The target is a bacterial DUF6265 domain-containing protein.

Target sequence: MLRRLTLLTLLVLAAAPAAAQDRCDVLAPLAWLQGEWRTEDGRARETWSVLSKDSWEGVARVGRTEESLRLLAMEGEVFYLAKVAHNDLPTVFRMVECGENRAAFANPEHDFPQLLVYQLHEDGRLTVDVSGDEGRGFRLDFRKVESDESRAR

Starting minibinder sequence: EEYSRGGGNNKKDRKHQIKLLLQLFERLIKFFQKNPSSDSEDPEEFWEKVIDLLEMFPDEDDDFIKEVIKTLKEVFKEAQ

Predicted structure:
Amino acid sequence: MLRRLTLLTLLVLAAAPAAAQDRCDVLAPLAWLQGEWRTEDGRARETWSVLSKDSWEGVARVGRTEESLRLLAMEGEVFYLAKVAHNDLPTVFRMVECGENRAAFANPEHDFPQLLVYQLHEDGRLTVDVSGDEGRGFRLDFRKVESDESRAR
Amino acid sequence: EEYSRGGGNNKKDRKHQIKLLLQLFERLIKFFQKNPSSDSEDPEEFWEKVIDLLEMFPDEDDDFIKEVIKTLKEVFKEAQ
Repeated sequence: MLRRLTLLTLLVLAAAPAAAQDRCDVLAPLAWLQGEWRTEDGRARETWSVLSKDSWEGVARVGRTEESLRLLAMEGEVFYLAKVAHNDLPTVFRMVECGENRAAFANPEHDFPQLLVYQLHEDGRLTVDVSGDEGRGFRLDFRKVESDESRAR
Repeated sequence: EEYSRGGGNNKKDRKHQIKLLLQLFERLIKFFQKNPSSDSEDPEEFWEKVIDLLEMFPDEDDDFIKEVIKTLKEVFKEAQ
């Protein structure tokens, strides 16, 4: 009797974290990402816009580095592409987590980075955690740009 | 490169990046094969995905990109 209870406990623990909602099949759940984002210190800027229901365009700038970004939904999977000028090819990440205000994209075999995590917070901040092995990484802490276009500079 | 998502040492793991890009292209091909023009009105959606993907590639890597584009065009032609 006690051994059966122990086995049931082990089975529950073994099954628990196979998260049922690890990924999204389409882009629409990421609608909170759309628009223009800036860090308070002006160091970084990121913009997302819709090209189609399955293809979104992004542009990111951190300091002097600029990247072209894409989110692509294909065959029930979401891909995140990032292209910098000094690399011949875009770096590809697969979506590994999708929540109401959170998305994560991974490339575990890449040198750096290996994980990108977007989180929208209740206070309206968007954090982007960019990380790899051995504690390497950085965080961008964005606020959404108001719809006032008078800030052309 | 320290402050980029697409940065890092693409030269060190170029074979891995090519593998992932080929897997992405394989999904494009499967999408087209699953939705042939006779069964759906989505040739425009497929072209949009192809154009978006191709815009990410630099002109300087022409031989690999040319071979990928040629392969995609052959798949599209056969499915028409």

Every structure and every effect on binding described here is computed, not measured.

We begin with Gly8→Ser + Arg27→Ala, in a loop and the first helix of the binder. The starting design, our first template, has no reliable placement on the target, so neither residue has known partners. The prediction is unaltered binding. The mutant cannot be placed either, and we keep the template.

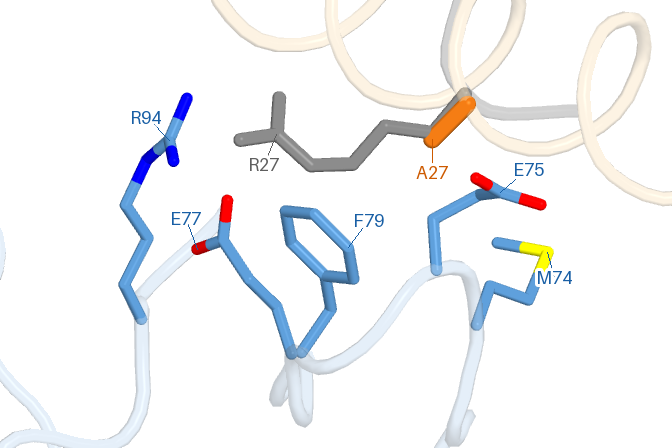
Arg27→Ala near target Met74, Glu75 and Glu77, with the old side chain gray, the new one orange and target residues blue. Each close-up shows one of several predicted models, with close polar atoms joined by dashes; the text goes by what most predictions agree on, which may be fewer bonds.

Next is Tyr3→Leu + Gln23→Ile, in the binder's opening loop and first helix, again without known partners. The target is predicted to be bound about as well as before. The docking remains uncertain, so we learn little and the template stays.

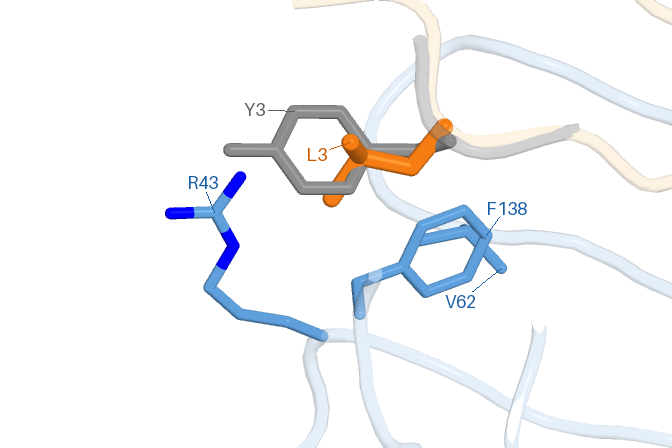
Tyr3→Leu near target Arg43, Val62 and Phe138.

Phe31→Glu + Leu53→Ile alters the first and second helices, where we still have no contacts to go on. Carrying these edits, the binder improves in predicted binding and becomes the template. A credible complex appears. Binder Glu31 lies against target Met74 and Glu75 and hydrogen-bonds to the Glu75 backbone, despite the negative charges nearby. Binder Ile53 meets target Leu72. Either edit could be responsible.

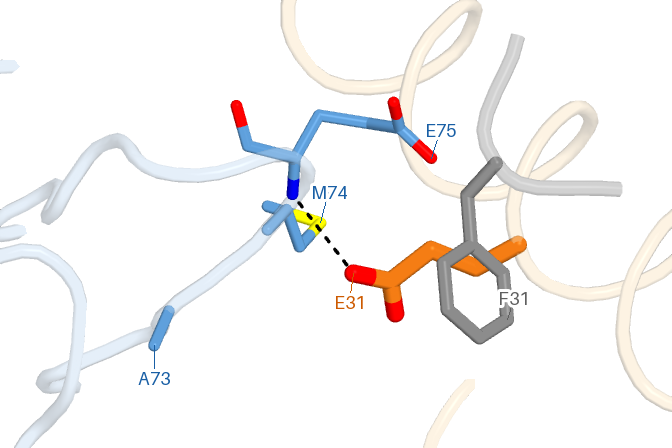
Phe31→Glu beside target Ala73, Met74 and Glu75.

Now take Leu28→Tyr + Met56→Phe + Phe57→Ala. Leu28, in the first helix, touches target Met74. Met56, in the second, nestles among target Ser68, Arg70, Leu81, Ala82, Lys83 and Pro90, and the loop residue Phe57 covers target Leu89 and Pro90. These edits render the modelled binder far less sticky and are discarded. The reliable placement is gone. Rigid rings may crowd the first two sites while alanine leaves the third bare, but we cannot separate the effects.

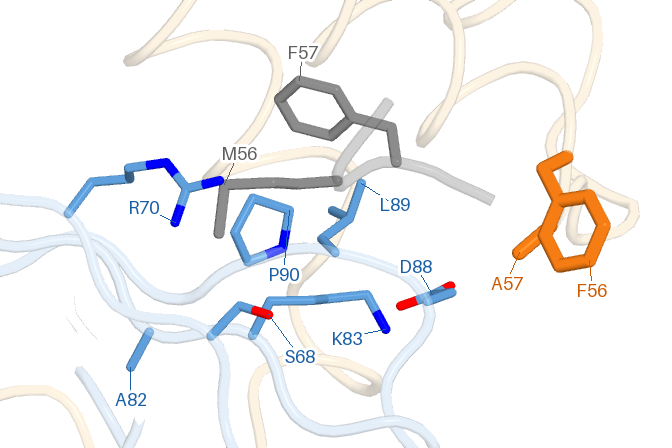
Met56→Phe + Phe57→Ala, laid onto the template's pose, with target Arg70, Lys83, Leu89 and Pro90.

In Arg5→Tyr + Asn9→Gln + His16→Gln, the opening loop gives up an arginine that forms salt bridges with target Glu46 and Glu67, and an asparagine that grazes target Asp111. The helical His16 hydrogen-bonds to target Asn107. This mutant is predicted to be affinity-enhancing, and we adopt it. Tyr5 hydrogen-bonds to target Glu46 and settles among Ala60, Leu69, Tyr80, Leu116, Val128, Val130 and Leu140. Gln9 bonds to the backbone of target Asp88 and Leu89, while Gln16 lacks the Asn107 bond here. Burying a ring in that largely hydrophobic pocket is a plausible source of the gain, though Gln9 may share the credit.

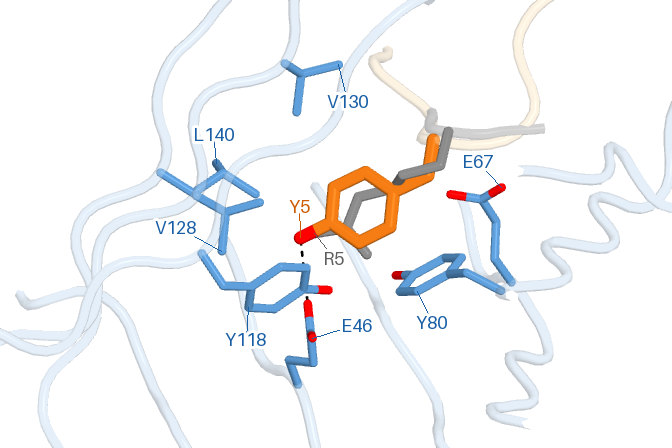
Arg5→Tyr among target Glu46, Tyr80, Val128, Val130 and Leu140.

Lys30→Glu + Phe57→Arg replaces a first-helix lysine resting against target Glu75 and the ring over target Leu89 and Pro90. With these edits, the binder is expected to bind less tightly, so the template stands. Glu30 puts negative charge beside target Glu75. Arg57 reaches the backbone of target Asp88 but lets go of Pro90. Repulsion and lost hydrophobic cover could both contribute.

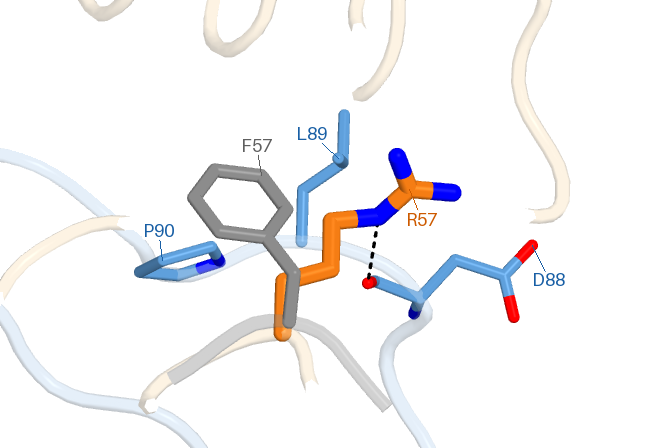
Phe57→Arg beside target Asp88, Leu89 and Pro90.

Consider Arg27→Lys + Asp52→Leu. Binder Arg27 forms a salt bridge with target Glu77 but sits near the like-charged Arg94. Asp52, in the second helix, hydrogen-bonds to target Ser55. The calculation gives improved binding, and this is our new template. Lys27 keeps the salt bridge without the close approach to Arg94, and Leu52 lies against target Leu51 and Arg70. Less repulsion, more nonpolar contact or both may explain it.

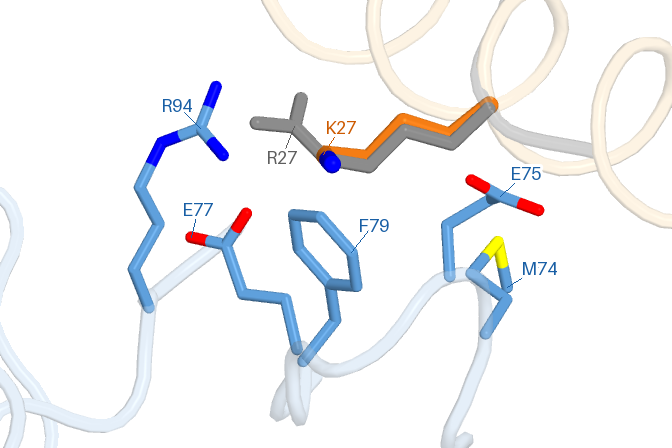
Arg27→Lys with target Glu77, Phe79 and Arg94.

Ile18→Val + Pro58→Glu changes a first-helix residue touching target Leu89 and a loop residue touching target Asp88. The target is predicted to be bound as well as by the template, which we retain. Val18 only brushes Leu89, while Glu58 finds a salt bridge with target Lys83. A small loss and a small gain may cancel.

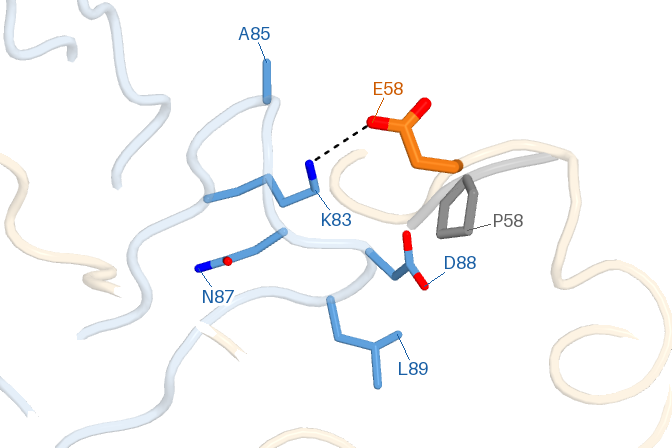
Pro58→Glu near target Lys83 and Asp88.

In Leu28→Phe + Glu45→Tyr, we replace the leucine on target Met74 and a second-helix glutamate that pairs with target Lys53, close to Asp54. Carrying these, the binder is impaired in predicted binding, and we set the mutant aside. Phe28 still touches Met74, and Tyr45 trades the salt bridge for a hydrogen bond to Asp54. Some of the binder's opening-loop contacts also vanish, perhaps because the added bulk shifts it.

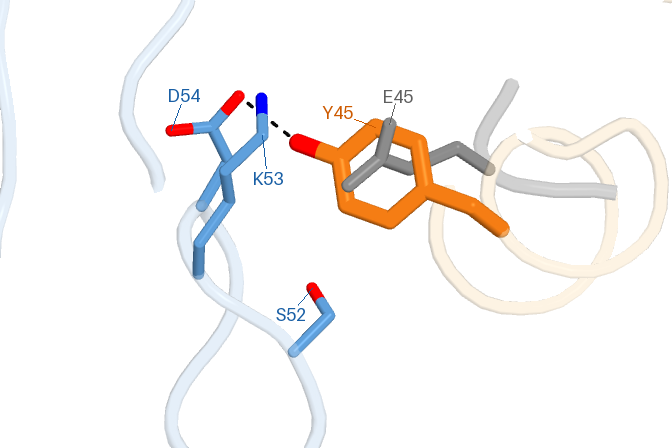
Glu45→Tyr beside target Ser52, Lys53 and Asp54.

Glu31→Gln + Met56→Ala alters the glutamate against target Met74 and Glu75, and the methionine reaching between target Leu81, Pro90 and their neighbours. The pair makes the modelled binder much less sticky and is dropped. Ala56 has no lasting contact, and Gln31 loses Met74 and its bond to the Glu75 backbone. The emptied methionine site is the likelier cause, though neither edit is tested alone.

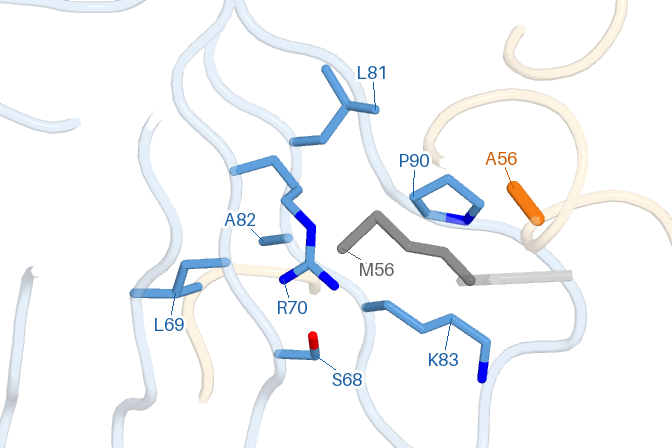
Met56→Ala among target Arg70, Leu81, Lys83 and Pro90.

Then we have Gln17→Ser + Pro43→Ile. Gln17, in the first helix, touches target Leu89 and Thr91 and bonds to the Val92 backbone. Pro43, in the second, has no stable partner. This mutant comes out as affinity-enhancing in the prediction and takes over as template. Ser17 keeps Leu89 and bonds to the backbone of target Pro90 instead, while Ile43 remains out of contact. The contacts do not clearly explain the gain.

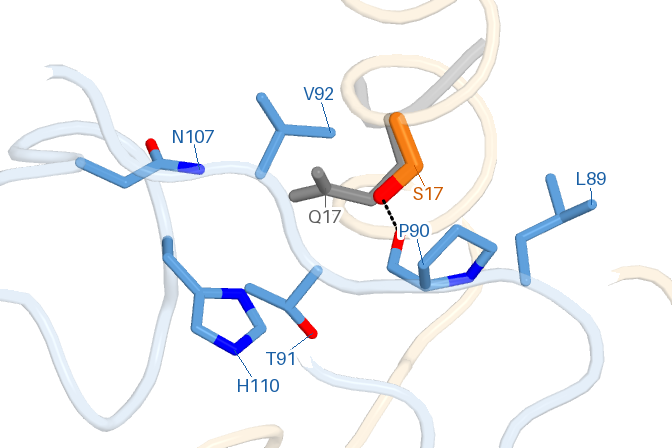
Gln17→Ser with target Leu89, Pro90, Thr91 and Val92.

Leu28→Tyr + Val75→Leu changes the leucine on target Met74 and a third-helix valine away from the interface. With these edits, the binder is expected to bind far less tightly, so we keep the template. Tyr28 touches target Met74 and Glu75, but binder Leu24 loses target Leu81, and backbone bonds from the opening loop disappear. A ring at 28 may displace the helix, although Leu75 could disturb the binder's own fold.

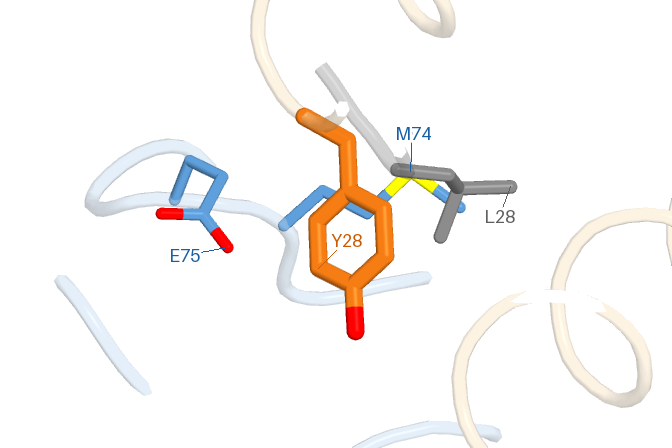
Leu28→Tyr beside target Met74 and Glu75.

Ser4→Thr + Pro58→Ser concerns binder loop residues, the serine touching target Glu67 and Val84 and the proline touching Asp88. The computed result is unaltered binding, and the template stays. Thr4 adds contact with target Thr65 and Ser58 bonds to the Asp88 backbone, while binder Gly7 loses its bond to target His86. Both positions seem tolerant.

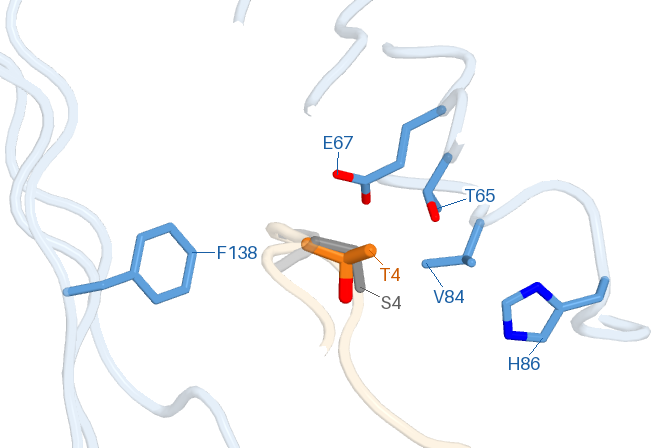
Ser4→Thr near target Thr65, Glu67 and Val84.

Tyr3→Ile + Pro58→Ser combines the same proline edit with replacement of a loop tyrosine lying on target Val62 and Phe138. The target is predicted to be bound about equally well, leaving the template in place. Ile3 keeps both partners and Ser58 again bonds to Asp88. Position 3 apparently can do without a ring.

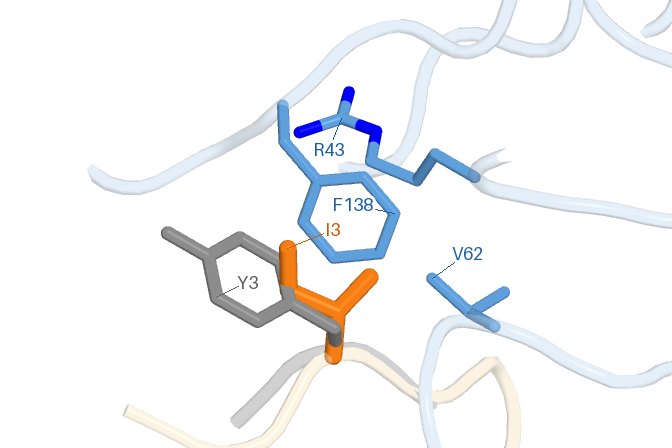
Tyr3→Ile beside target Val62 and Phe138.

Gln9→Glu + Glu45→Lys changes charges at the glutamine bonded to the backbone of target Asp88 and Leu89, and at the glutamate paired with target Lys53. Carrying them, the binder is unchanged in predicted binding, and the template remains. Glu9 keeps those backbone bonds, though it now sits near the like-charged Asp88, and Lys45 faces the like-charged Lys53. The salt bridge at 45 therefore looks dispensable.

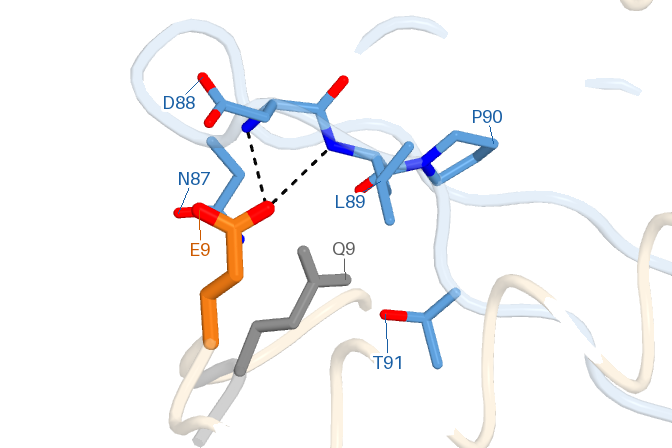
Gln9→Glu with target Asn87, Asp88 and Leu89.

In Gly6→Ala + Glu31→Leu, the loop glycine makes backbone hydrogen bonds with target Glu67, Thr91 and His110, and the glutamate holds target Met74 and Glu75. These edits leave the modelled binder less sticky and are not kept. Ala6 retains its bonds and touches target Ala82 and Val84, but binder Gly7 and Gly8 lose bonds to target His86 and His110. Leu31 scarcely reaches Glu75. The added methyl may strain the loop, and leucine cannot supply glutamate's side-chain hydrogen bond.

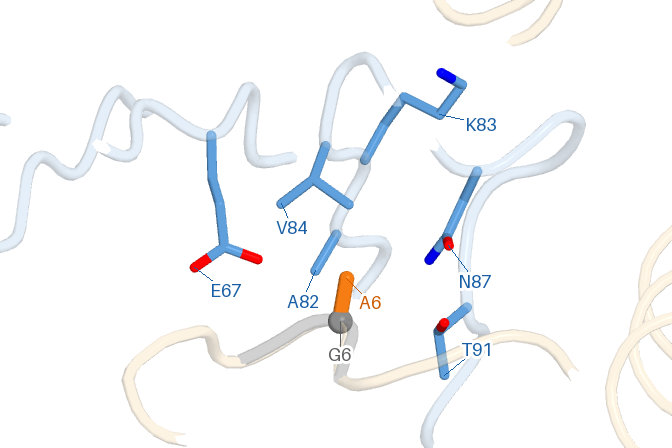
Gly6→Ala among target Glu67, Ala82, Val84 and Thr91.

Leu28→Phe + Glu45→Gln returns to the residues touching target Met74 and Lys53. This mutant is predicted to be affinity-lowering, and the template stands. Phe28 stays on Met74, Gln45 has no lasting partner, and the binder's opening loop loses target Tyr80 and its bond to His86. Since even a charge reversal at 45 is tolerated, suspicion falls on the ring at 28.

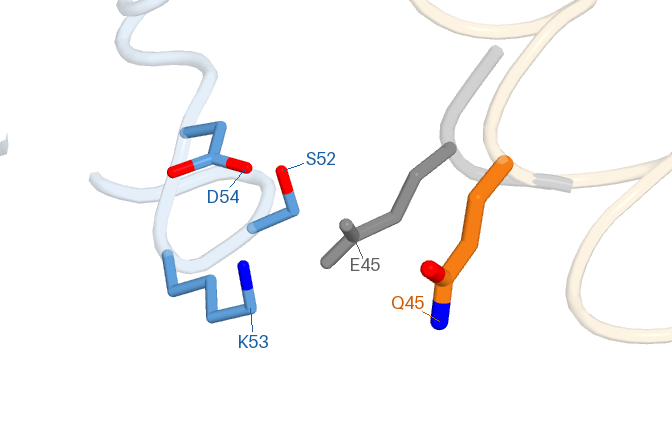
Glu45→Gln near target Ser52, Lys53 and Asp54.

The best design overall carries Arg5→Tyr + Asn9→Gln + His16→Gln + Gln17→Ser + Arg27→Lys + Phe31→Glu + Pro43→Ile + Asp52→Leu + Leu53→Ile. It is predicted to bind far better than the start, through a confidently modelled interface.

Final sequence: EEYSYGGGQNKKDRKQSIKLLLQLFEKLIKEFQKNPSSDSEDIEEFWEKVILILEMFPDEDDDFIKEVIKTLKEVFKEAQ

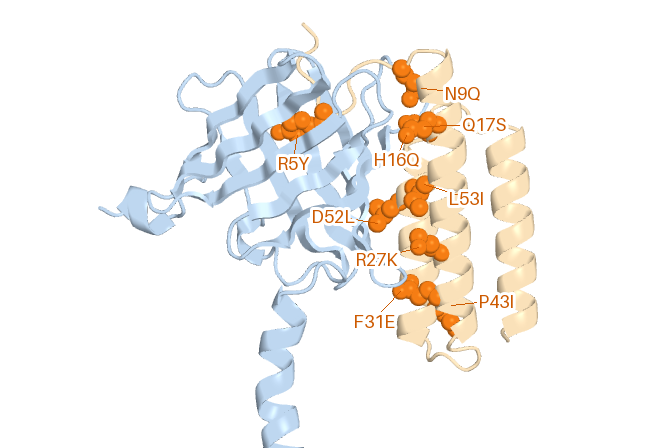
The final complex, with the target pale blue, the binder pale orange and side chains that differ from the start as orange spheres.

So what does this target want? Edits always come in groups, so each assignment is an inference. The predictions favor a binder loop with tyrosine at 5, filling the hydrophobic pocket and bonding to target Glu46, followed by glycines whose backbone engages the target's loops.

Along the first helix, they favor a small polar residue at 17, leucine at 28 against target Met74, lysines at 27 and 30 facing target Glu77 and Glu75, and glutamate at 31 reaching the Glu75 backbone. In and just after the second helix, they favor aliphatic side chains at 52 and 53, a long, flexible methionine at 56, and phenylalanine at 57 over target Leu89 and Pro90.

Binder positions 3, 4, 9, 45 and 58 appear to allow some variation. The predictions argue most consistently against a ring at 28, and also against replacing Glu31, Met56 or Phe57, enlarging Gly6, or putting an acid at 30.